Binding an exposed strand on a bacterial phosphoribosyl transferase domain

An exposed beta strand offers backbone hydrogen bonds, but water can make those too. A binder has to pair with the strand while fitting its side chains to the surrounding surface, which here mixes greasy groups with charges of both signs. The target is a putative phosphoribosyl transferase domain from bacteria, and the design is a 64-residue minibinder.

Target sequence: MFRDRFEAGRQLAERLRDLTGTPAIVLALPRGGVLVGYEIARSLHIPLDVILTRKIGAPFNPEYAIGVVAENGFVSVNEEEIRLGIATREYIERIVPKLMAELERRRQLYRGGRPLPDLTGKTAILVDDGVATGFTMLGAIAAVREQHPEHIVVALPVAPPSTVERLRREVDRVEVLIAPEPLDGVGAWYEDFHQATDEEVLELLERARADRAEPNGSSAKGEK

Starting binder: MKLSEEAKKELEEALKELEEAYKKGEPLMYFLKNGGNVVYFDPKKGSLEESKRKLESFIEIYAR

Computed backbone of the complex, before any changes:
Amino acid sequence: MFRDRFEAGRQLAERLRDLTGTPAIVLALPRGGVLVGYEIARSLHIPLDVILTRKIGAPFNPEYAIGVVAENGFVSVNEEEIRLGIATREYIERIVPKLMAELERRRQLYRGGRPLPDLTGKTAILVDDGVATGFTMLGAIAAVREQHPEHIVVALPVAPPSTVERLRREVDRVEVLIAPEPLDGVGAWYEDFHQATDEEVLELLERARADRAEPNGSSAKGEK
Amino acid sequence: MKLSEEAKKELEEALKELEEAYKKGEPLMYFLKNGGNVVYFDPKKGSLEESKRKLESFIEIYAR
């Protein structure tokens, strides 16, 4: 149980302290993941940015996730849904452009229209405030792979054991603080799980940038 | 680049489809043969050269 996403991020940073000052970057899934990612990036003295994905809902039920779209145009759909005809090519061709338009608006908002950076020689630390099925995290992994990182790390405060196992097959390292079964929703593991706003996300991104522009640890507080 | 022979053949086919899509100005949904993976290209939102690099990267990663 975490008090808030900032506390969860500080605990994750302890798990990741071997990455302090290394060529690594935190890529957080907005909005809630940015609160967690901010504390990681601050503690490890590494950059913070966002990574953008959207779930694909089934044609018969938008709440039923059948796949994911990532900001780089990668699309993944459950193979069984394709085989059974639930996720036809016609449906995918219709829905994906709409989801890409939504991702483009978010890219403009959070990243000023910039693409994902080249990650050659770097460790990408993918962060959310928790995952249930992991579709959006899998989409983030796919987008990051195209940027050729040396290592991919997934850091999550809470995820169910089955999702943790799936993620471990896809990346070099998975750090999870709590692996409950059943999950009962990500928010159940936080005392404060307020709805993060765009303004809060933008403030944290700017704060992270400003922190890197000054000598880290050399301020009056750097004596700690 | 260390693609299998099957992946190399798939890349050649996919690049041809991508070039045709750009010539026509129409979006392309390319369904990778490994199943479950699709890559989307919009000729209005990127250069052909950029899209070729993206397609090569996707096949390098996912067509195995």

At the start, binder Gly36, Ala38's position (initially a valine) and Tyr40 make backbone hydrogen bonds with target Val77, Val75 and Gly73. All structures and effects on binding described here come from computation, with no experiment behind them. Each mutant is made from, and compared with, the best design so far, called the incumbent.

1. M29I changes a methionine on the binder's first strand that rests against target Ile92, Glu93 and Val96. The mutant ranks far higher and becomes the incumbent. Ile29 touches Glu93 and Pro97 on the same target helix. The contacts alone do not explain so large a gain, but a compact, beta-branched side chain may suit the strand better than flexible methionine.

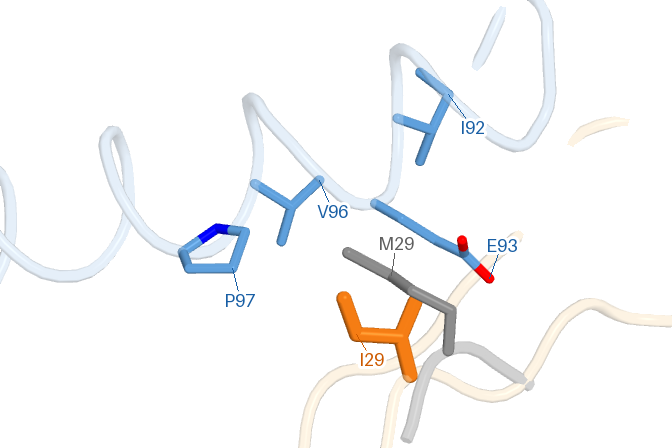
M29I beside target Ile92, Glu93, Val96 and Pro97, with the old side chain gray, the new one orange and target residues blue. Dashes in these pictures mark polar contacts in a single prediction; the text follows the consensus of the predictions, so the two can differ.

2. F31Y adds a hydroxyl to a first-strand ring lying against target Arg89, Ile92 and Glu93. This is predicted to weaken binding greatly. Tyr31 hydrogen-bonds to the backbone of Arg89 but leaves Glu93, and contacts around target Phe74 shift. The new bond may not repay the cost of stripping water from a polar group and fitting it in.

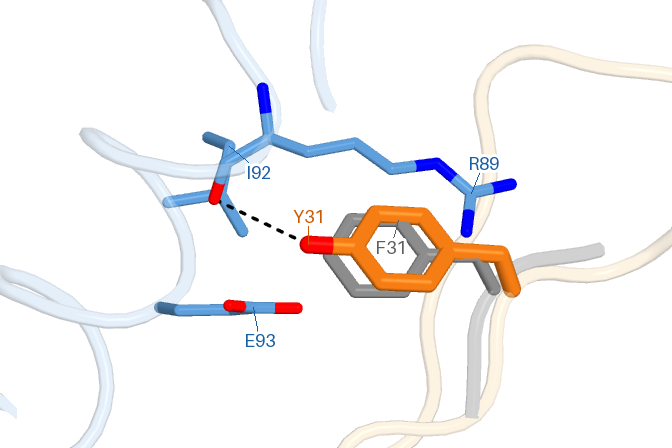
F31Y with target Arg89, Ile92 and Glu93.

3. V38A trims a second-strand valine that pairs with the backbone of target Val75 and touches both Val75 and Ile92. The substitution is expected to enhance affinity substantially, and it is carried forward. Ala38 keeps its hold on Val75 and gives up Ile92, while binder Ile29 moves from target Pro97 to Val96 and binder Asn37 meets target Phe74. Less bulk here probably lets the surfaces settle together more comfortably.

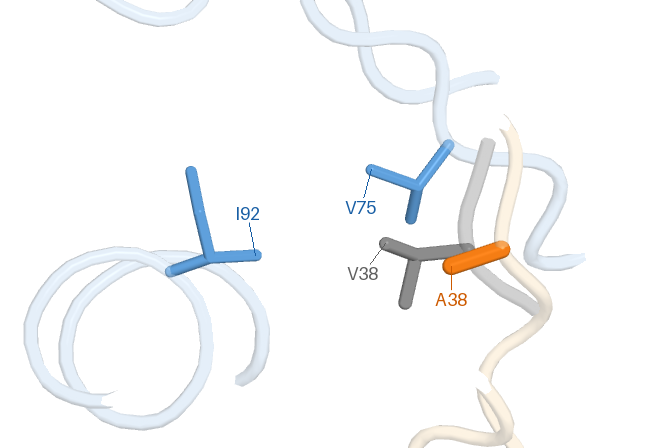
V38A with target Val75 and Ile92.

4. F58Y alters a ring on the binder's second helix that leans on target Phe74. The ranking is about the same, so Phe58 stays. Tyr58 retains that contact, reaches target Ala142 and Glu146, and hydrogen-bonds to Asn72 and the backbone of Ala142. These bonds may simply replace ones made with water.

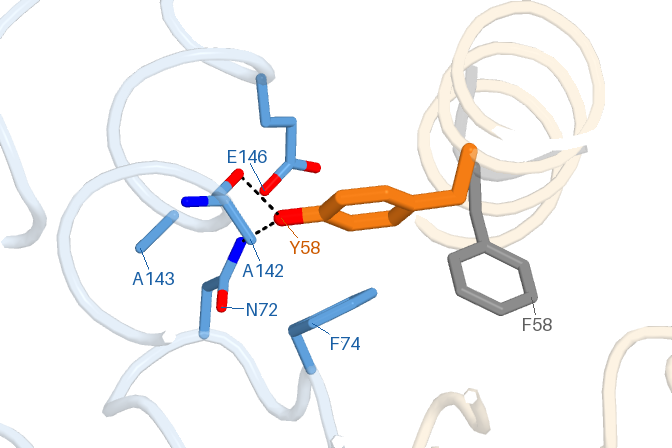
F58Y among target Asn72, Phe74, Ala142 and Glu146.

5. Y40Q replaces a second-strand tyrosine that pairs with target Gly73 and covers Val96, Pro97 and Met100. The mutant ranks lower. Gln40 preserves the backbone pairing and the Val96 contact but loses Pro97 and Met100, suggesting that a narrow polar side chain cannot cover this nonpolar patch as a ring does.

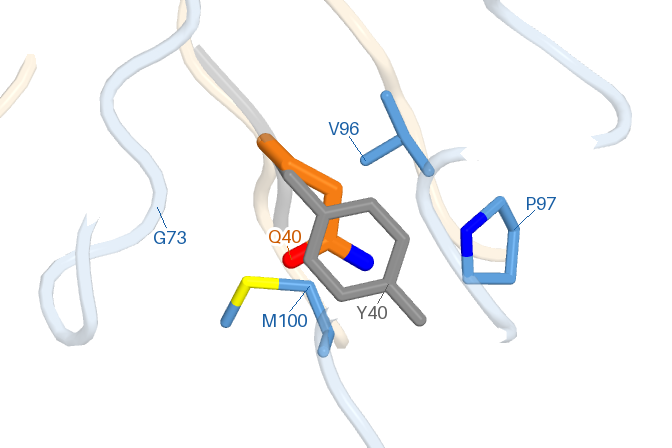
Y40Q with target Gly73, Val96, Pro97 and Met100.

6. L32V shortens a binder loop residue that has no consistent contact with the target. Predicted binding is essentially unchanged, and the incumbent stands. Val32 also stays clear of the target, which likely explains the indifference.

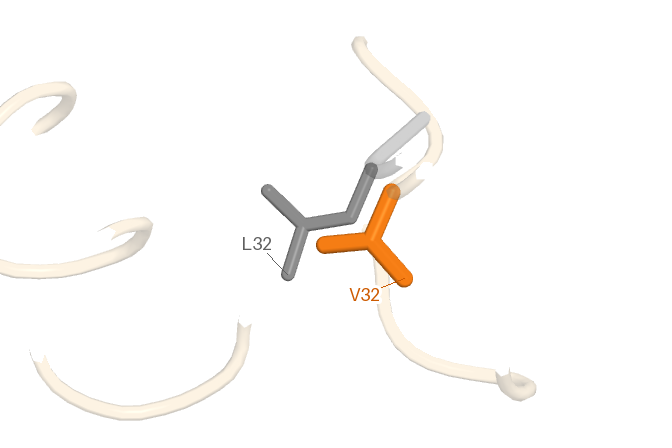
L32V in its binder loop, with no target residue near enough to show.

7. G35R puts arginine in place of a binder loop glycine that just grazes target Glu79 and Ile82. It is expected to reduce affinity. Arg35 only brushes Glu79 and forms no salt bridge despite the opposite charge. The loop may depend on backbone angles that glycine adopts more easily.

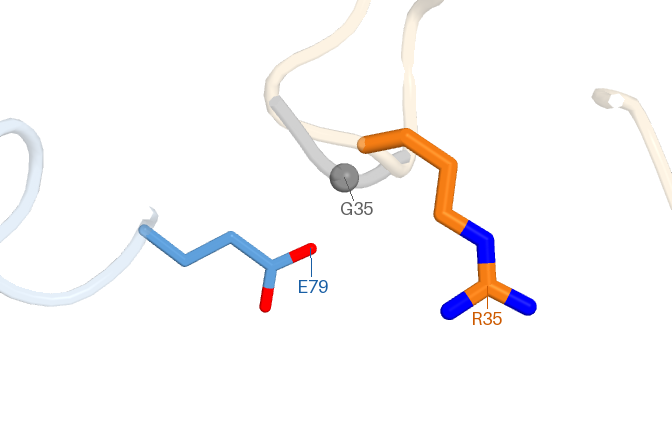
G35R near target Glu79.

8. F31E swaps the binder ring facing target Arg89, Ile92 and Glu93 for a carboxylate. The result ranks far lower. Glu31 forms a salt bridge with Arg89, but it also sits near the like charge of target Glu79, and the ring's packing is gone. An ion pair, even alongside a new backbone hydrogen bond from binder Gly36 to Glu79, seems a poor trade for that nonpolar surface.

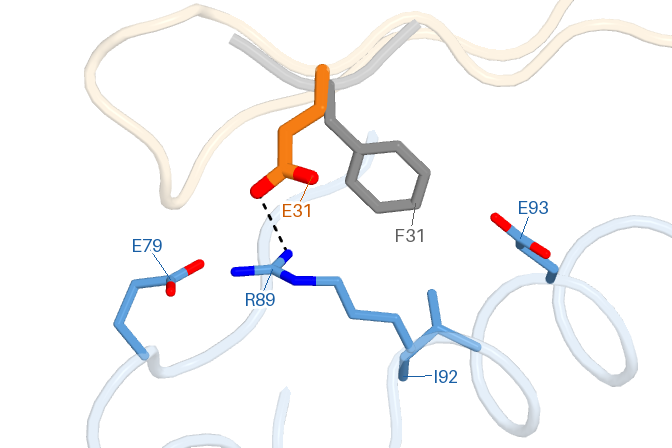
F31E among target Glu79, Arg89, Ile92 and Glu93.

9. N37I changes a second-strand asparagine that touches target Phe74 and hydrogen-bonds to Ser76. Expected affinity holds roughly steady, and Asn37 is retained. Ile37 keeps the Phe74 contact without the hydrogen bond. Either that bond is worth little, or isoleucine's preference for strands offsets its loss.

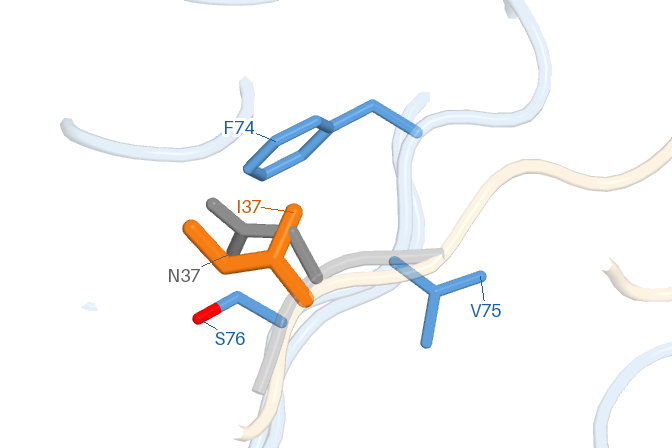
N37I with target Phe74, Val75 and Ser76.

10. A38Y installs a ring where the binder's alanine pairs with and touches target Val75. Binding is predicted to weaken sharply. Tyr38 reaches target Val77 and Ile92 as well, but binder Phe31 loses its contacts with Ile92 and Glu93. The tyrosine appears to crowd out its neighbour, consistent with alanine outranking valine here.

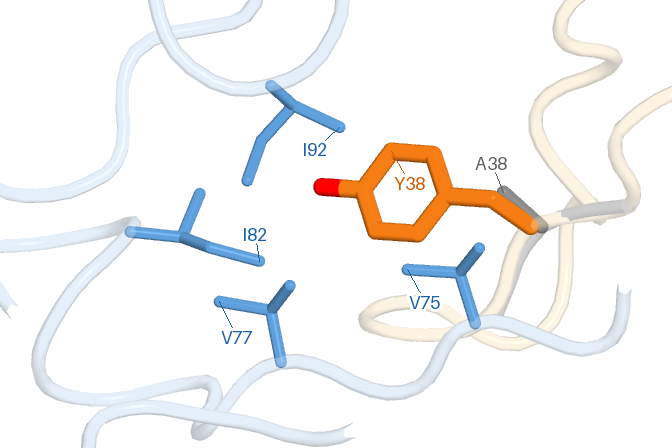
A38Y among target Val75, Val77, Ile82 and Ile92.

11. V39F enlarges a second-strand residue that only skims target Gly73. This mutant ranks higher and takes over as the incumbent. Phe39 lies across target Asn72, Gly73 and Phe74, although binder Lys54 loses its hydrogen bond to the Asn72 backbone. The ring probably covers surface that valine is too short to reach.

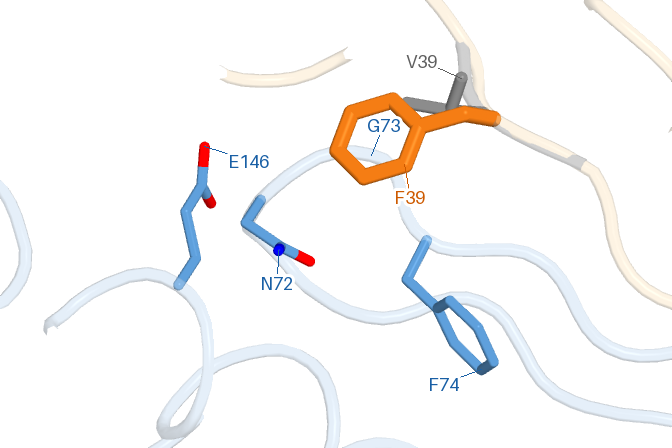
V39F with target Asn72, Gly73, Phe74 and Glu146.

12. I29Y replaces the first-strand isoleucine, which now rests on target Glu93 and Val96. The substitution is expected to reduce affinity markedly. Tyr29 adds a Pro97 contact and a hydrogen bond to the Glu93 backbone, yet packing is lost between binder Tyr40 and target Pro97, and between binder Ala38 and target Val75. A large side chain here seems to disturb the fit of the adjacent strand.

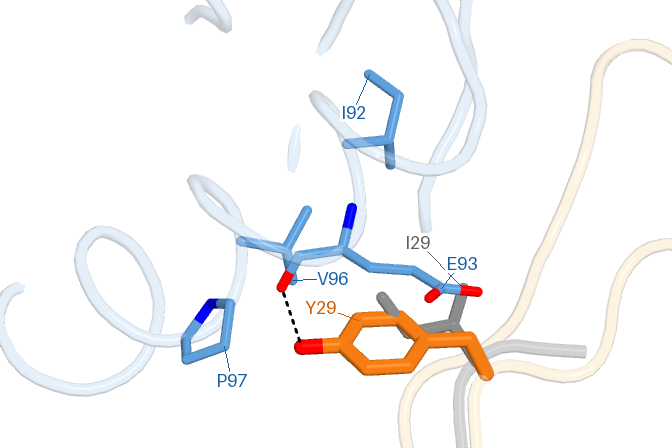
I29Y beside target Ile92, Glu93, Val96 and Pro97.

13. I29T exchanges the same isoleucine, with its contacts to target Glu93 and Val96, for a smaller, polar residue. The two designs rank about level, so Ile29 remains. Thr29 makes only glancing contact with those residues. Since threonine is also beta-branched, while methionine and tyrosine are not, shape may matter more here than the extent of contact.

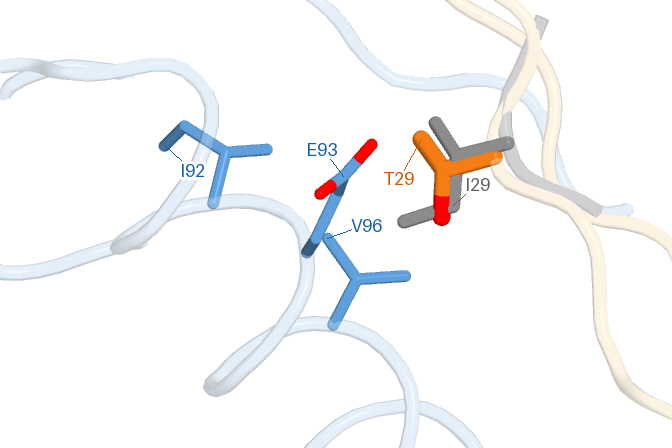
I29T beside target Ile92, Glu93 and Val96.

14. F31R places a positive charge where the binder's phenylalanine meets target Arg89, Ile92 and Glu93. It is predicted to weaken binding severely. Arg31 loses the ring's packing and lies close to Arg89, so repulsion probably compounds the loss.

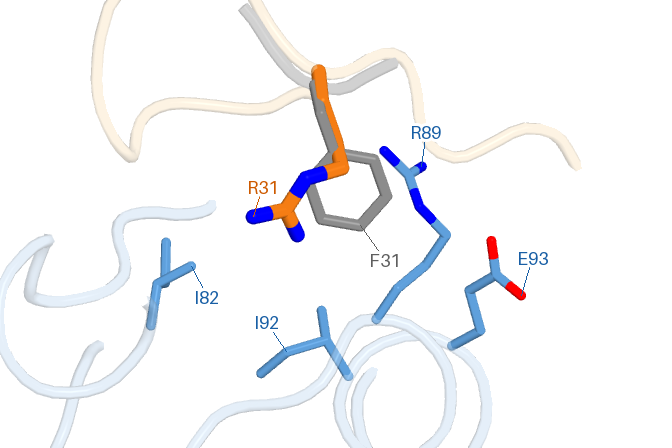
F31R among target Ile82, Arg89, Ile92 and Glu93.

15. I61Q puts a polar side chain on the binder's second helix, where isoleucine touches target Arg145. The ranking hardly moves, and Ile61 stays. Gln61 rests against Arg145 too, suggesting that this contact does not require a hydrophobic residue.

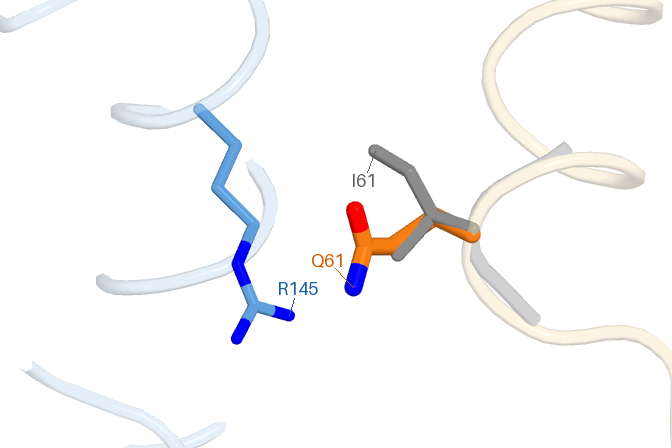
I61Q next to target Arg145.

16. F39D trades the binder ring spanning target Asn72, Gly73 and Phe74 for a short acid. The mutant ranks lower. Asp39 loses those contacts and sits near negatively charged target Glu146, while binder Tyr62 loses a hydrogen bond to target Arg145. Lost packing and charge repulsion are both plausible causes.

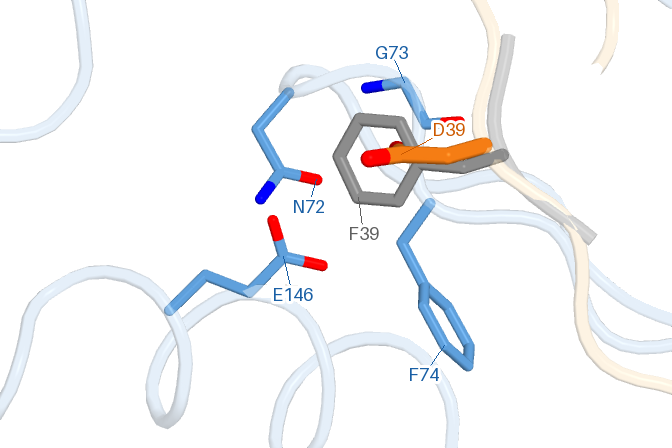
F39D with target Asn72, Gly73, Phe74 and Glu146.

17. Y40F removes the hydroxyl from the binder tyrosine lying over target Gly73, Val96, Pro97 and Met100. Predicted affinity is much the same, and Tyr40 is kept. Phe40 reproduces both the packing and the backbone pairing. Read alongside Y40Q, this points to the ring as the useful part.

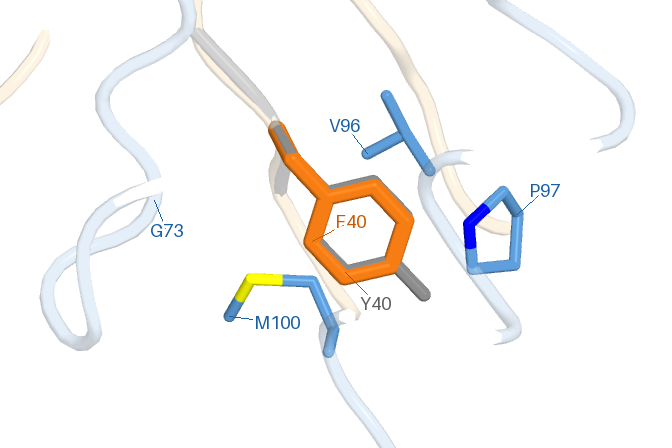
Y40F with target Gly73, Val96, Pro97 and Met100.

The best design overall is mutant 11, which carries M29I+V38A+V39F. It ranks far higher than the start, and its interface is predicted with confidence.

Final binder: MKLSEEAKKELEEALKELEEAYKKGEPLIYFLKNGGNAFYFDPKKGSLEESKRKLESFIEIYAR

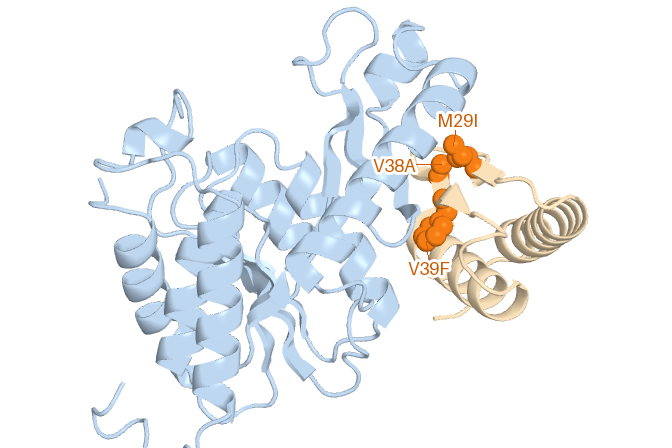
The final complex, with the target pale blue, the binder pale orange and side chains that differ from the start as orange spheres.

The predictions favor a binder that pairs its backbone with target Gly73, Val75 and Val77 and surrounds that pairing with aromatic rings. Binder position 31 does best with phenylalanine against target Arg89, Ile92 and Glu93. Position 39 favors phenylalanine over target Asn72 to Phe74, and position 40 takes tyrosine or phenylalanine over target Val96, Pro97 and Met100. Beside these rings, compact residues are preferred: alanine at binder position 38, and beta-branched isoleucine or threonine at 29. Binder positions 32, 37, 58 and 61 each tolerate the one alternative tried.

The predictions argue against bulk at binder positions 29 and 38, a hydroxyl or either charge at 31, an acid at 39, glutamine at 40 and arginine in place of Gly35. On this surface, an added hydrogen bond or salt bridge is no assurance of better predicted binding, especially when a ring loses its packing in the process.